Engineer: The target is an AraC effector-binding domain-containing protein from Bacillaceae, possibly one domain of it: MSNGKLTISKPQIVELDEIKLAGRSCSTTMEQKDVKIPNMVEAFHVGDIQNISNRINAPSSYGMYIDPPNWDPDKDEFTWVAAVEVSSLEELPLGLEGKVIPAGRYASLRYNPVEHKELEPYSYLYRWIKESGYEQVGDFGFEYYEPFAGVNTEYTLYFPIK

The starting minibinder is: NEEVEERAKALIAALRAVFRLIASGKVSPEQREALMEIFEALLRAFRKVISEDDDEETRRYYFYIILVLRMALRWLLREERRRERR

Predicted starting complex, target first:
Amino acid sequence: MSNGKLTISKPQIVELDEIKLAGRSCSTTMEQKDVKIPNMVEAFHVGDIQNISNRINAPSSYGMYIDPPNWDPDKDEFTWVAAVEVSSLEELPLGLEGKVIPAGRYASLRYNPVEHKELEPYSYLYRWIKESGYEQVGDFGFEYYEPFAGVNTEYTLYFPIK
Amino acid sequence: NEEVEERAKALIAALRAVFRLIASGKVSPEQREALMEIFEALLRAFRKVISEDDDEETRRYYFYIILVLRMALRWLLREERRRERR
Repeated sequence: MSNGKLTISKPQIVELDEIKLAGRSCSTTMEQKDVKIPNMVEAFHVGDIQNISNRINAPSSYGMYIDPPNWDPDKDEFTWVAAVEVSSLEELPLGLEGKVIPAGRYASLRYNPVEHKELEPYSYLYRWIKESGYEQVGDFGFEYYEPFAGVNTEYTLYFPIK
Repeated sequence: NEEVEERAKALIAALRAVFRLIASGKVSPEQREALMEIFEALLRAFRKVISEDDDEETRRYYFYIILVLRMALRWLLREERRRERR
């Protein structure tokens, strides 16, 4: 009998060039129960995206986390970013922010929330990196969408490594 | 679906409780390891339960909850890395 629902693409080690992003961010603590982040993500995809004239590689987009250094979970916020790739970070539309995904080495994992619902991708990729002899680094990571379609979007998860 | 929502709410409550136990710093290393396994299992169960819901408003709510729970998971994994380096 096949185990098809738990068959996931093998993680890969990739070298990425720098990626310039224009986006919107929202920060919250783990104790907040509002819908602040989903509202930000929806507003970005429904409205803000239309104003990004130098967007490249549409319909691809990004969800990026940025965690505080010395993270105190009772006091510190973490940040989620909804963004698209742009050719330049100059003269961004009002209210949008520039972000950069640094050039470097990443571990990646293709994940489908509908097909792989028995698997938690963040834990899986974390453990795979350790078992492969690499070290996860940095205070960020990102999800790459082709395109973003909400909570059931298939995506590629990237963690920076060395 | 009311049954899906009740199961989801129970899992969220359990996940938050397990997170708080680990984050308290008052558990033994053996207890921490067991609680980490429980947290990850509960998160997988939560993903499974919410995959059964097709309501747009519920999906937006679960999108938020998934992000928060994954931020908690990243904190727990980051703590594990720090403990392993000592």

Analyst: All structures and effects on binding here are computed predictions, not measurements.

Engineer: What does L67I do in the binder's third helix?

Analyst: It ranks about the same, so L67 stays. Both side chains rest against the target's I37 and W80, which suggests this hydrophobic patch tolerates either branching pattern.

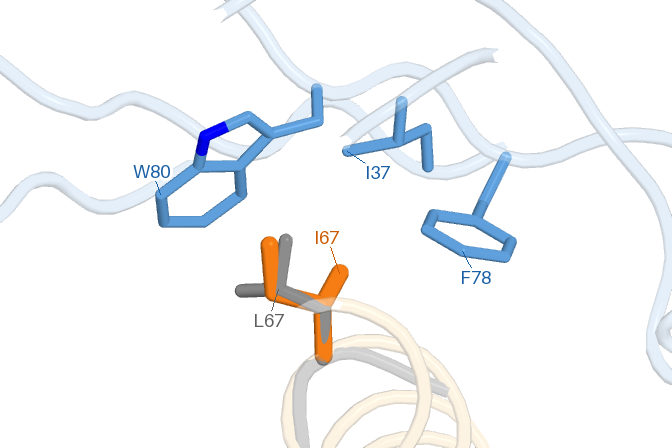
L67I near the target's I37, F78 and W80, with the old side chain gray, the new one orange and target residues blue. In every panel, a dashed line is a polar contact in that particular model; only those that persist from model to model count as bonds in the text.

Engineer: And E84Q, near the end of that helix?

Analyst: The predicted chance of binding hardly moves, and the baseline stands. E84 forms a salt bridge with the target's K130, which neutral glutamine only grazes. That charge pair appears dispensable.

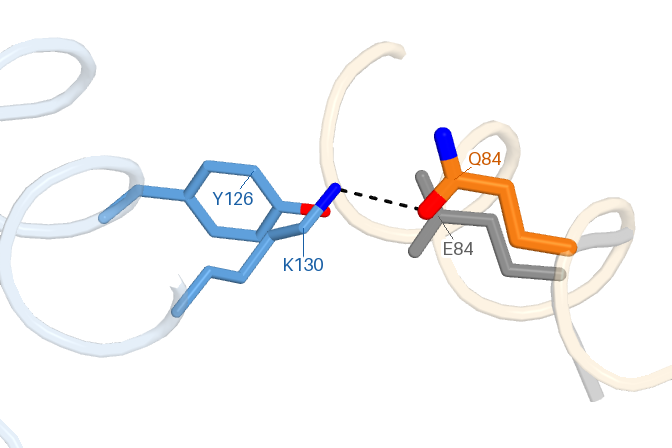
E84Q with the target's Y126 and K130.

Engineer: How does F19L fare in the first helix?

Analyst: It is expected to hurt, so F19 remains. The phenylalanine ring lies against the target's M30 and P73, while the smaller leucine scarcely reaches them. The lost nonpolar contact probably explains the drop.

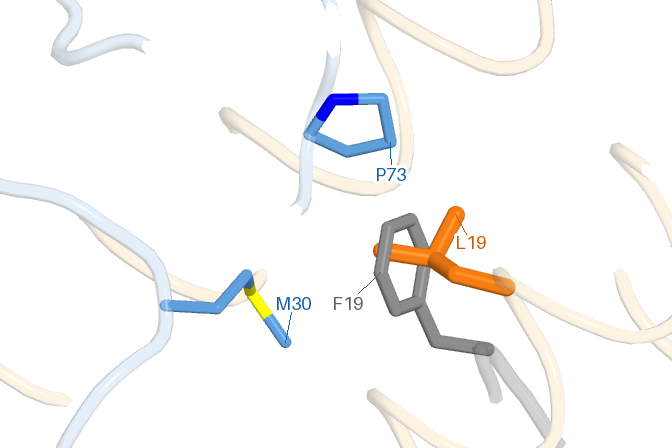
F19L with the target's M30 and P73.

Engineer: What about R47E in the second helix with W75L in the third?

Analyst: The pair ranks lower and is dropped. R47 only brushes the target, but glutamate there brings a negative charge near the target's E120. W75 touches the target's M30, W71 and P73 and hydrogen-bonds to the W71 backbone. Leucine contacts the target's D67, W71 and F78 instead and cannot make that bond. Either change could be responsible.

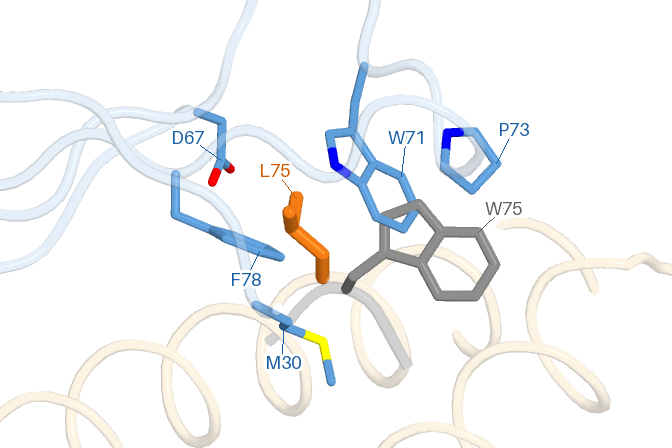
W75L with the target's M30, D67, W71, P73 and F78.

Engineer: Suppose we combine K48E and M71L.

Analyst: That design is less likely to bind, by the model, so neither is adopted. In the second helix, K48 loses its salt bridge to the target's E118, and the glutamate lies against the target's K117. In the third, leucine keeps methionine's contacts with the target's Y65 and F78. The charge reversal is the likelier cause, though this trial cannot separate them.

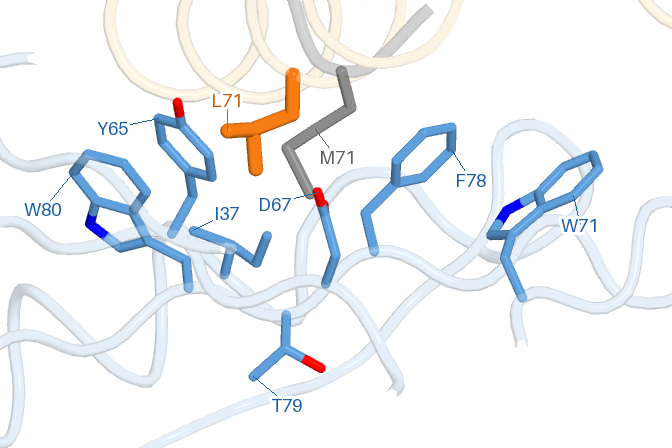
M71L amid the target's I37, Y65, D67, W71, F78, T79 and W80.

Engineer: What happens with R70L, midway along the third helix?

Analyst: It ranks far lower, and R70 stays. The arginine forms a salt bridge with the target's E120, hydrogen-bonds to its Y155, and lies along its P121 and Y122. With leucine, the model cannot place the binder reliably. This site seems to need a long side chain with a charged, hydrogen-bonding tip.

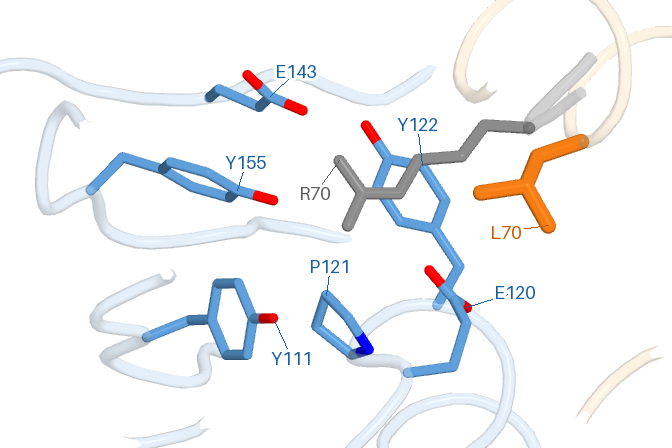
R70L laid onto the earlier design's pose, with the target's Y111, E120, P121, Y122, E143 and Y155.

Engineer: And R74Q with R78K, farther along?

Analyst: Together they are expected to hurt a great deal, so both arginines remain. R74 touches the target's Y65 and Y122 and pairs with its D67; glutamine retains only Y65, adding a hydrogen bond. R78 engages the target's D139, W71 and P68 backbone; lysine trades these for D67. Arginine's broad tip probably serves this acidic, aromatic region better, but each change's share is unknown.

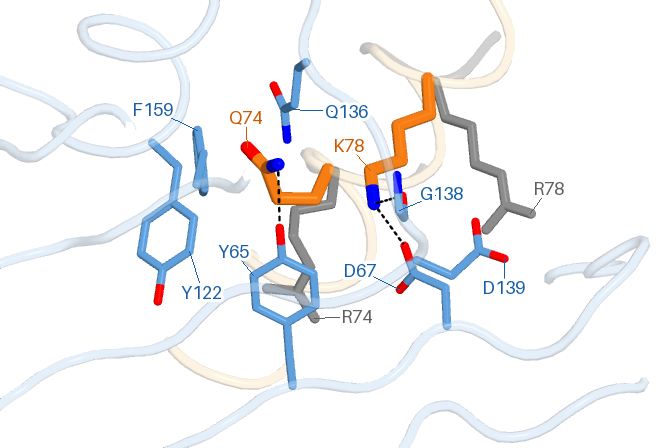
R74Q and R78K with the target's Y65, D67, Y122, Q136, G138, D139 and F159.

Engineer: How about F19Y with R44D?

Analyst: By the model, binding becomes much less likely, and the baseline holds. Tyrosine preserves contact with the target's M30 and P73. R44, in the second helix, lies against the target's E118 and L119, whereas aspartate hardly reaches that loop. The binder's K48 also loses its bridge to E118. A short acid facing an acidic loop is a plausible cause, though the tyrosine may contribute.

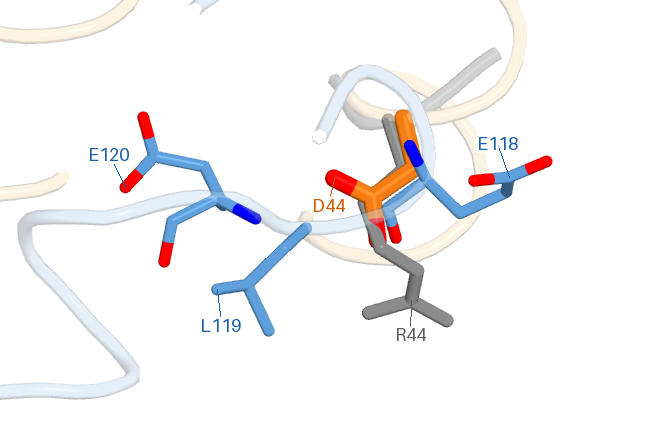
R44D with the target's E118, L119 and E120.

Engineer: What do R74M and R85K do together?

Analyst: They rank lower and are set aside. Methionine touches the target's Y122 and F159 but gives up its Y65 and the D67 salt bridge. Near the binder's end, lysine maintains R85's bridge to the target's E135. That points tentatively to position 74, where both replacements remove the charge.

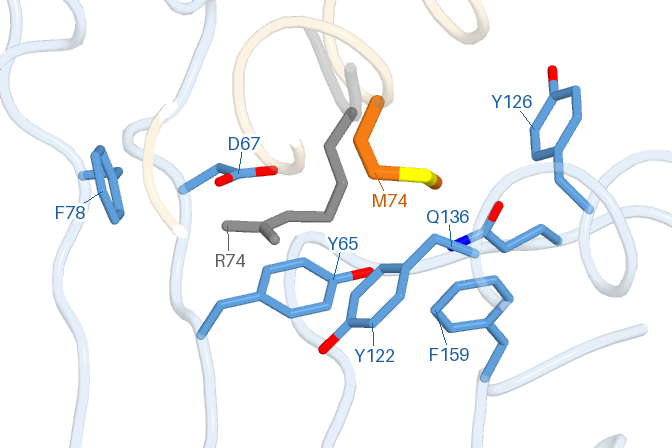
R74M with the target's Y65, D67, F78, Y122, Y126, Q136 and F159.

Engineer: And E40D with I50A, both in the second helix?

Analyst: This pair ranks higher and becomes the baseline. E40 touches the target's S123 and bridges to its R127; the shorter aspartate drops the bridge and hydrogen-bonds to S123. Position 50 has no consistent target contact before or after. The contacts don't clearly explain the gain, and neither change can claim it alone.

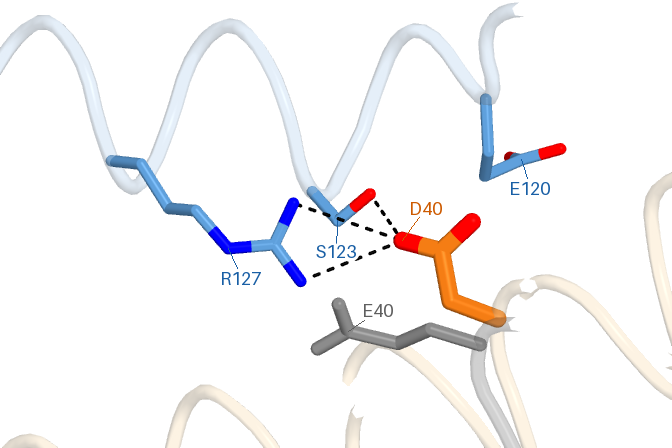
E40D with the target's E120, S123 and R127.

Engineer: What if L67W and R81W go into the third helix?

Analyst: They are expected to hurt, so neither is kept. W67 adds the target's P38 and V41 to its I37 and W80, but the binder's M71 loses the target's Y65. W81 touches the target's E135 instead of Q136. The larger ring may crowd the patch, or position 81 may prefer a polar residue.

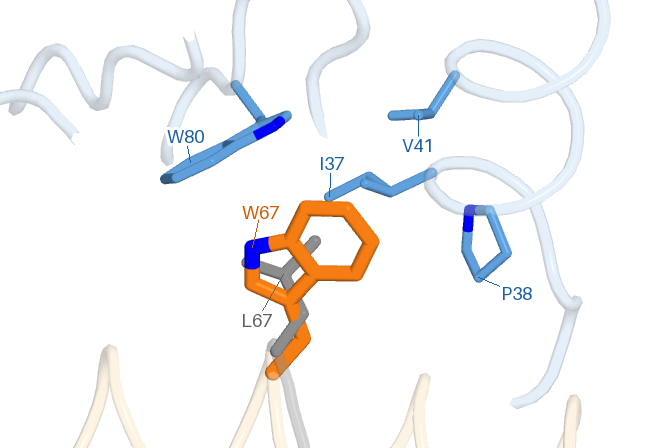
L67W with the target's I37, P38, V41 and W80.

Engineer: How do L43M and W75Y compare?

Analyst: The design ranks below the baseline, which stays. In the second helix, methionine touches the target's E120 as leucine does. Tyrosine still meets the target's W71 and P73 but lacks tryptophan's hydrogen bond to the W71 backbone. Both replacements of W75 lose that bond, suggesting it matters, though neither comes alone.

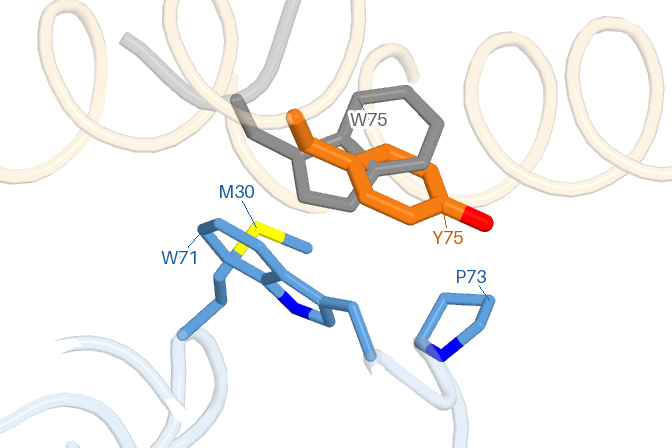
W75Y with the target's M30, W71 and P73.

Engineer: What about R44F with A72E?

Analyst: The model makes this less likely to bind, and both are discarded. R44 now hydrogen-bonds to the target's E118 backbone; phenylalanine touches the target's K117 and E118 without that bond. In the third helix, A72 just skims the target's M30, while glutamate forms a salt bridge with its K33. Losing arginine beside the acidic loop may outweigh that bridge, but the effects are entangled.

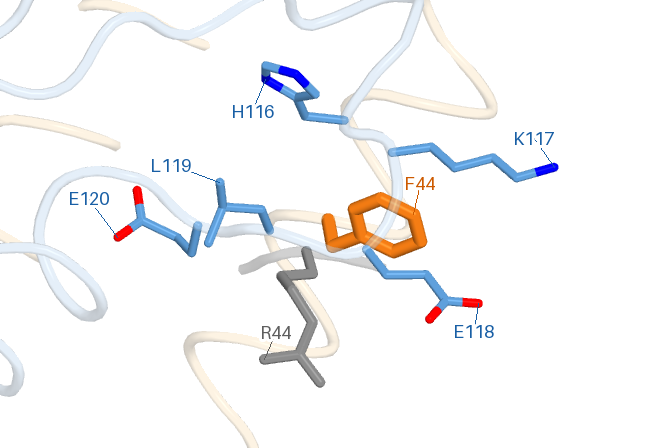
R44F with the target's H116, K117, E118, L119 and E120.

Engineer: And A72N by itself?

Analyst: It is expected to help and joins the baseline. Asparagine hydrogen-bonds to the target's K33, which alanine's methyl group cannot do. The binder's R16 also gains a bridge to the target's D34, while its R44 and R47 lose bonds to the target's backbone. The gain belongs to this change, perhaps through both the new bond and a shift in fit.

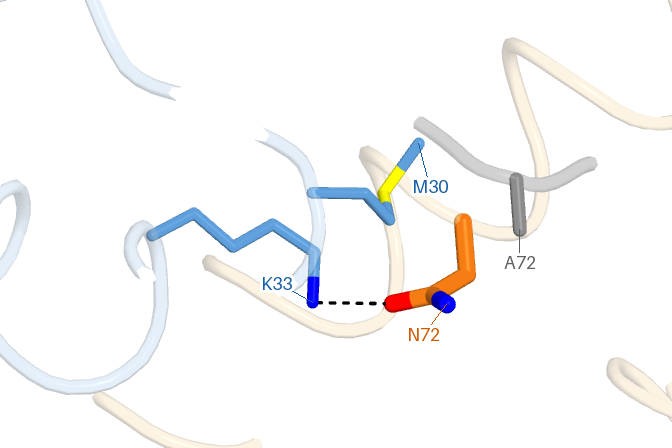
A72N with the target's M30 and K33.

Engineer: Does E33R, in the binder's second helix, matter?

Analyst: The ranking is essentially unchanged, so E33 stays. Neither side chain has lasting contact with the target, which probably explains why reversing the charge does so little.

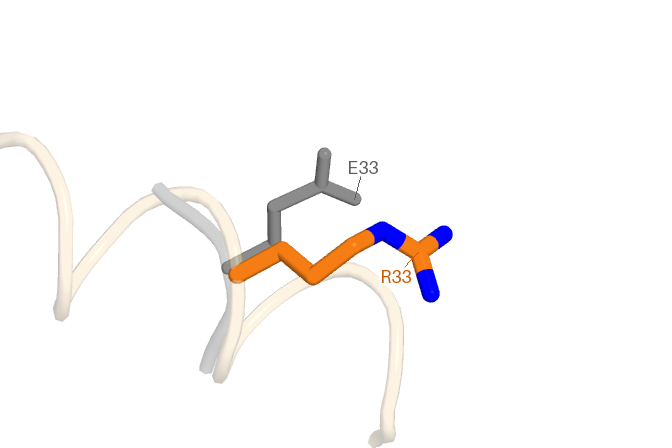
E33R, with no target residue close enough to draw.

Engineer: What does M71L do alone?

Analyst: It ranks level with the baseline, and M71 remains. Leucine keeps the target's K33, F78 and W80, losing I37. This supports suspecting K48E in the earlier pair, although the baseline has since changed.

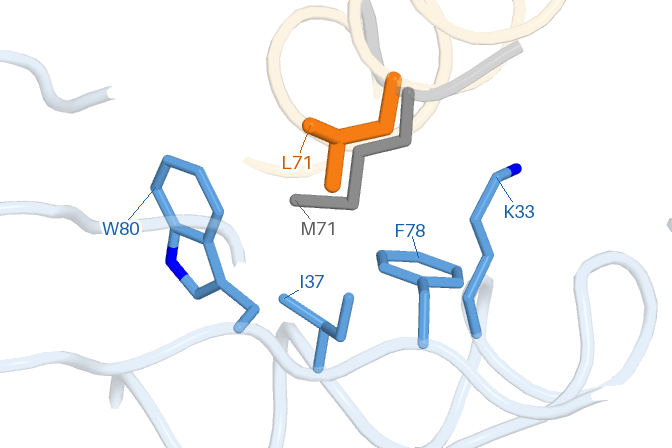
M71L with the target's K33, I37, F78 and W80.

Engineer: Which design comes out best?

Analyst: The one carrying E40D, I50A and A72N. It ranks far above the start, with a confidently predicted interface: NEEVEERAKALIAALRAVFRLIASGKVSPEQREALMEIFDALLRAFRKVASEDDDEETRRYYFYIILVLRMNLRWLLREERRRERR

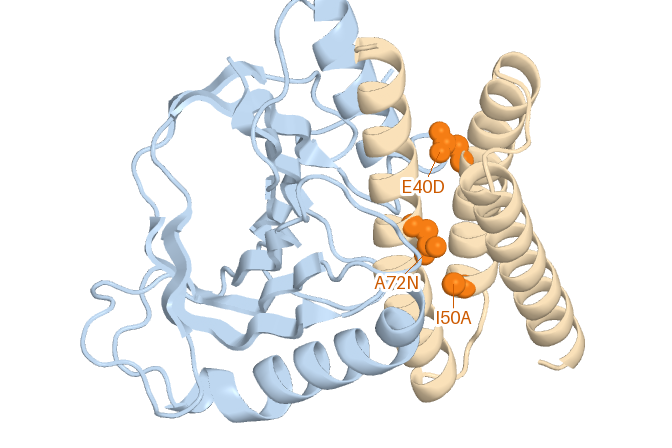
The final complex, target pale blue and binder pale orange, with side chains that differ from the start as orange spheres.

Engineer: What does this target want from a binder?

Analyst: The predictions favor an arginine-rich third helix facing acidic and aromatic residues. The clearest case is the binder's R70, which in the final design pairs with the target's E143 and rests against its Y122 and Y155. Paired changes also support R74 and R78 near the target's D67 and D139, and W75 bonding to its W71 backbone.

The binder's positions 67 and 71 suit medium hydrophobic side chains against the target's W80, and position 19 favors phenylalanine over leucine by the target's M30. Asparagine at 72 is favored opposite the target's K33. Aspartate at 40, bonding to the target's S123, is supported only together with alanine at 50.

The predictions argue against stripping the charge from the binder's R70 and, less certainly, against replacing its R74, R78, W75 or R44, adding tryptophans at 67 and 81 together, or putting acids at 44, 47 or 48, which face the target's acidic E118 to E120 loop.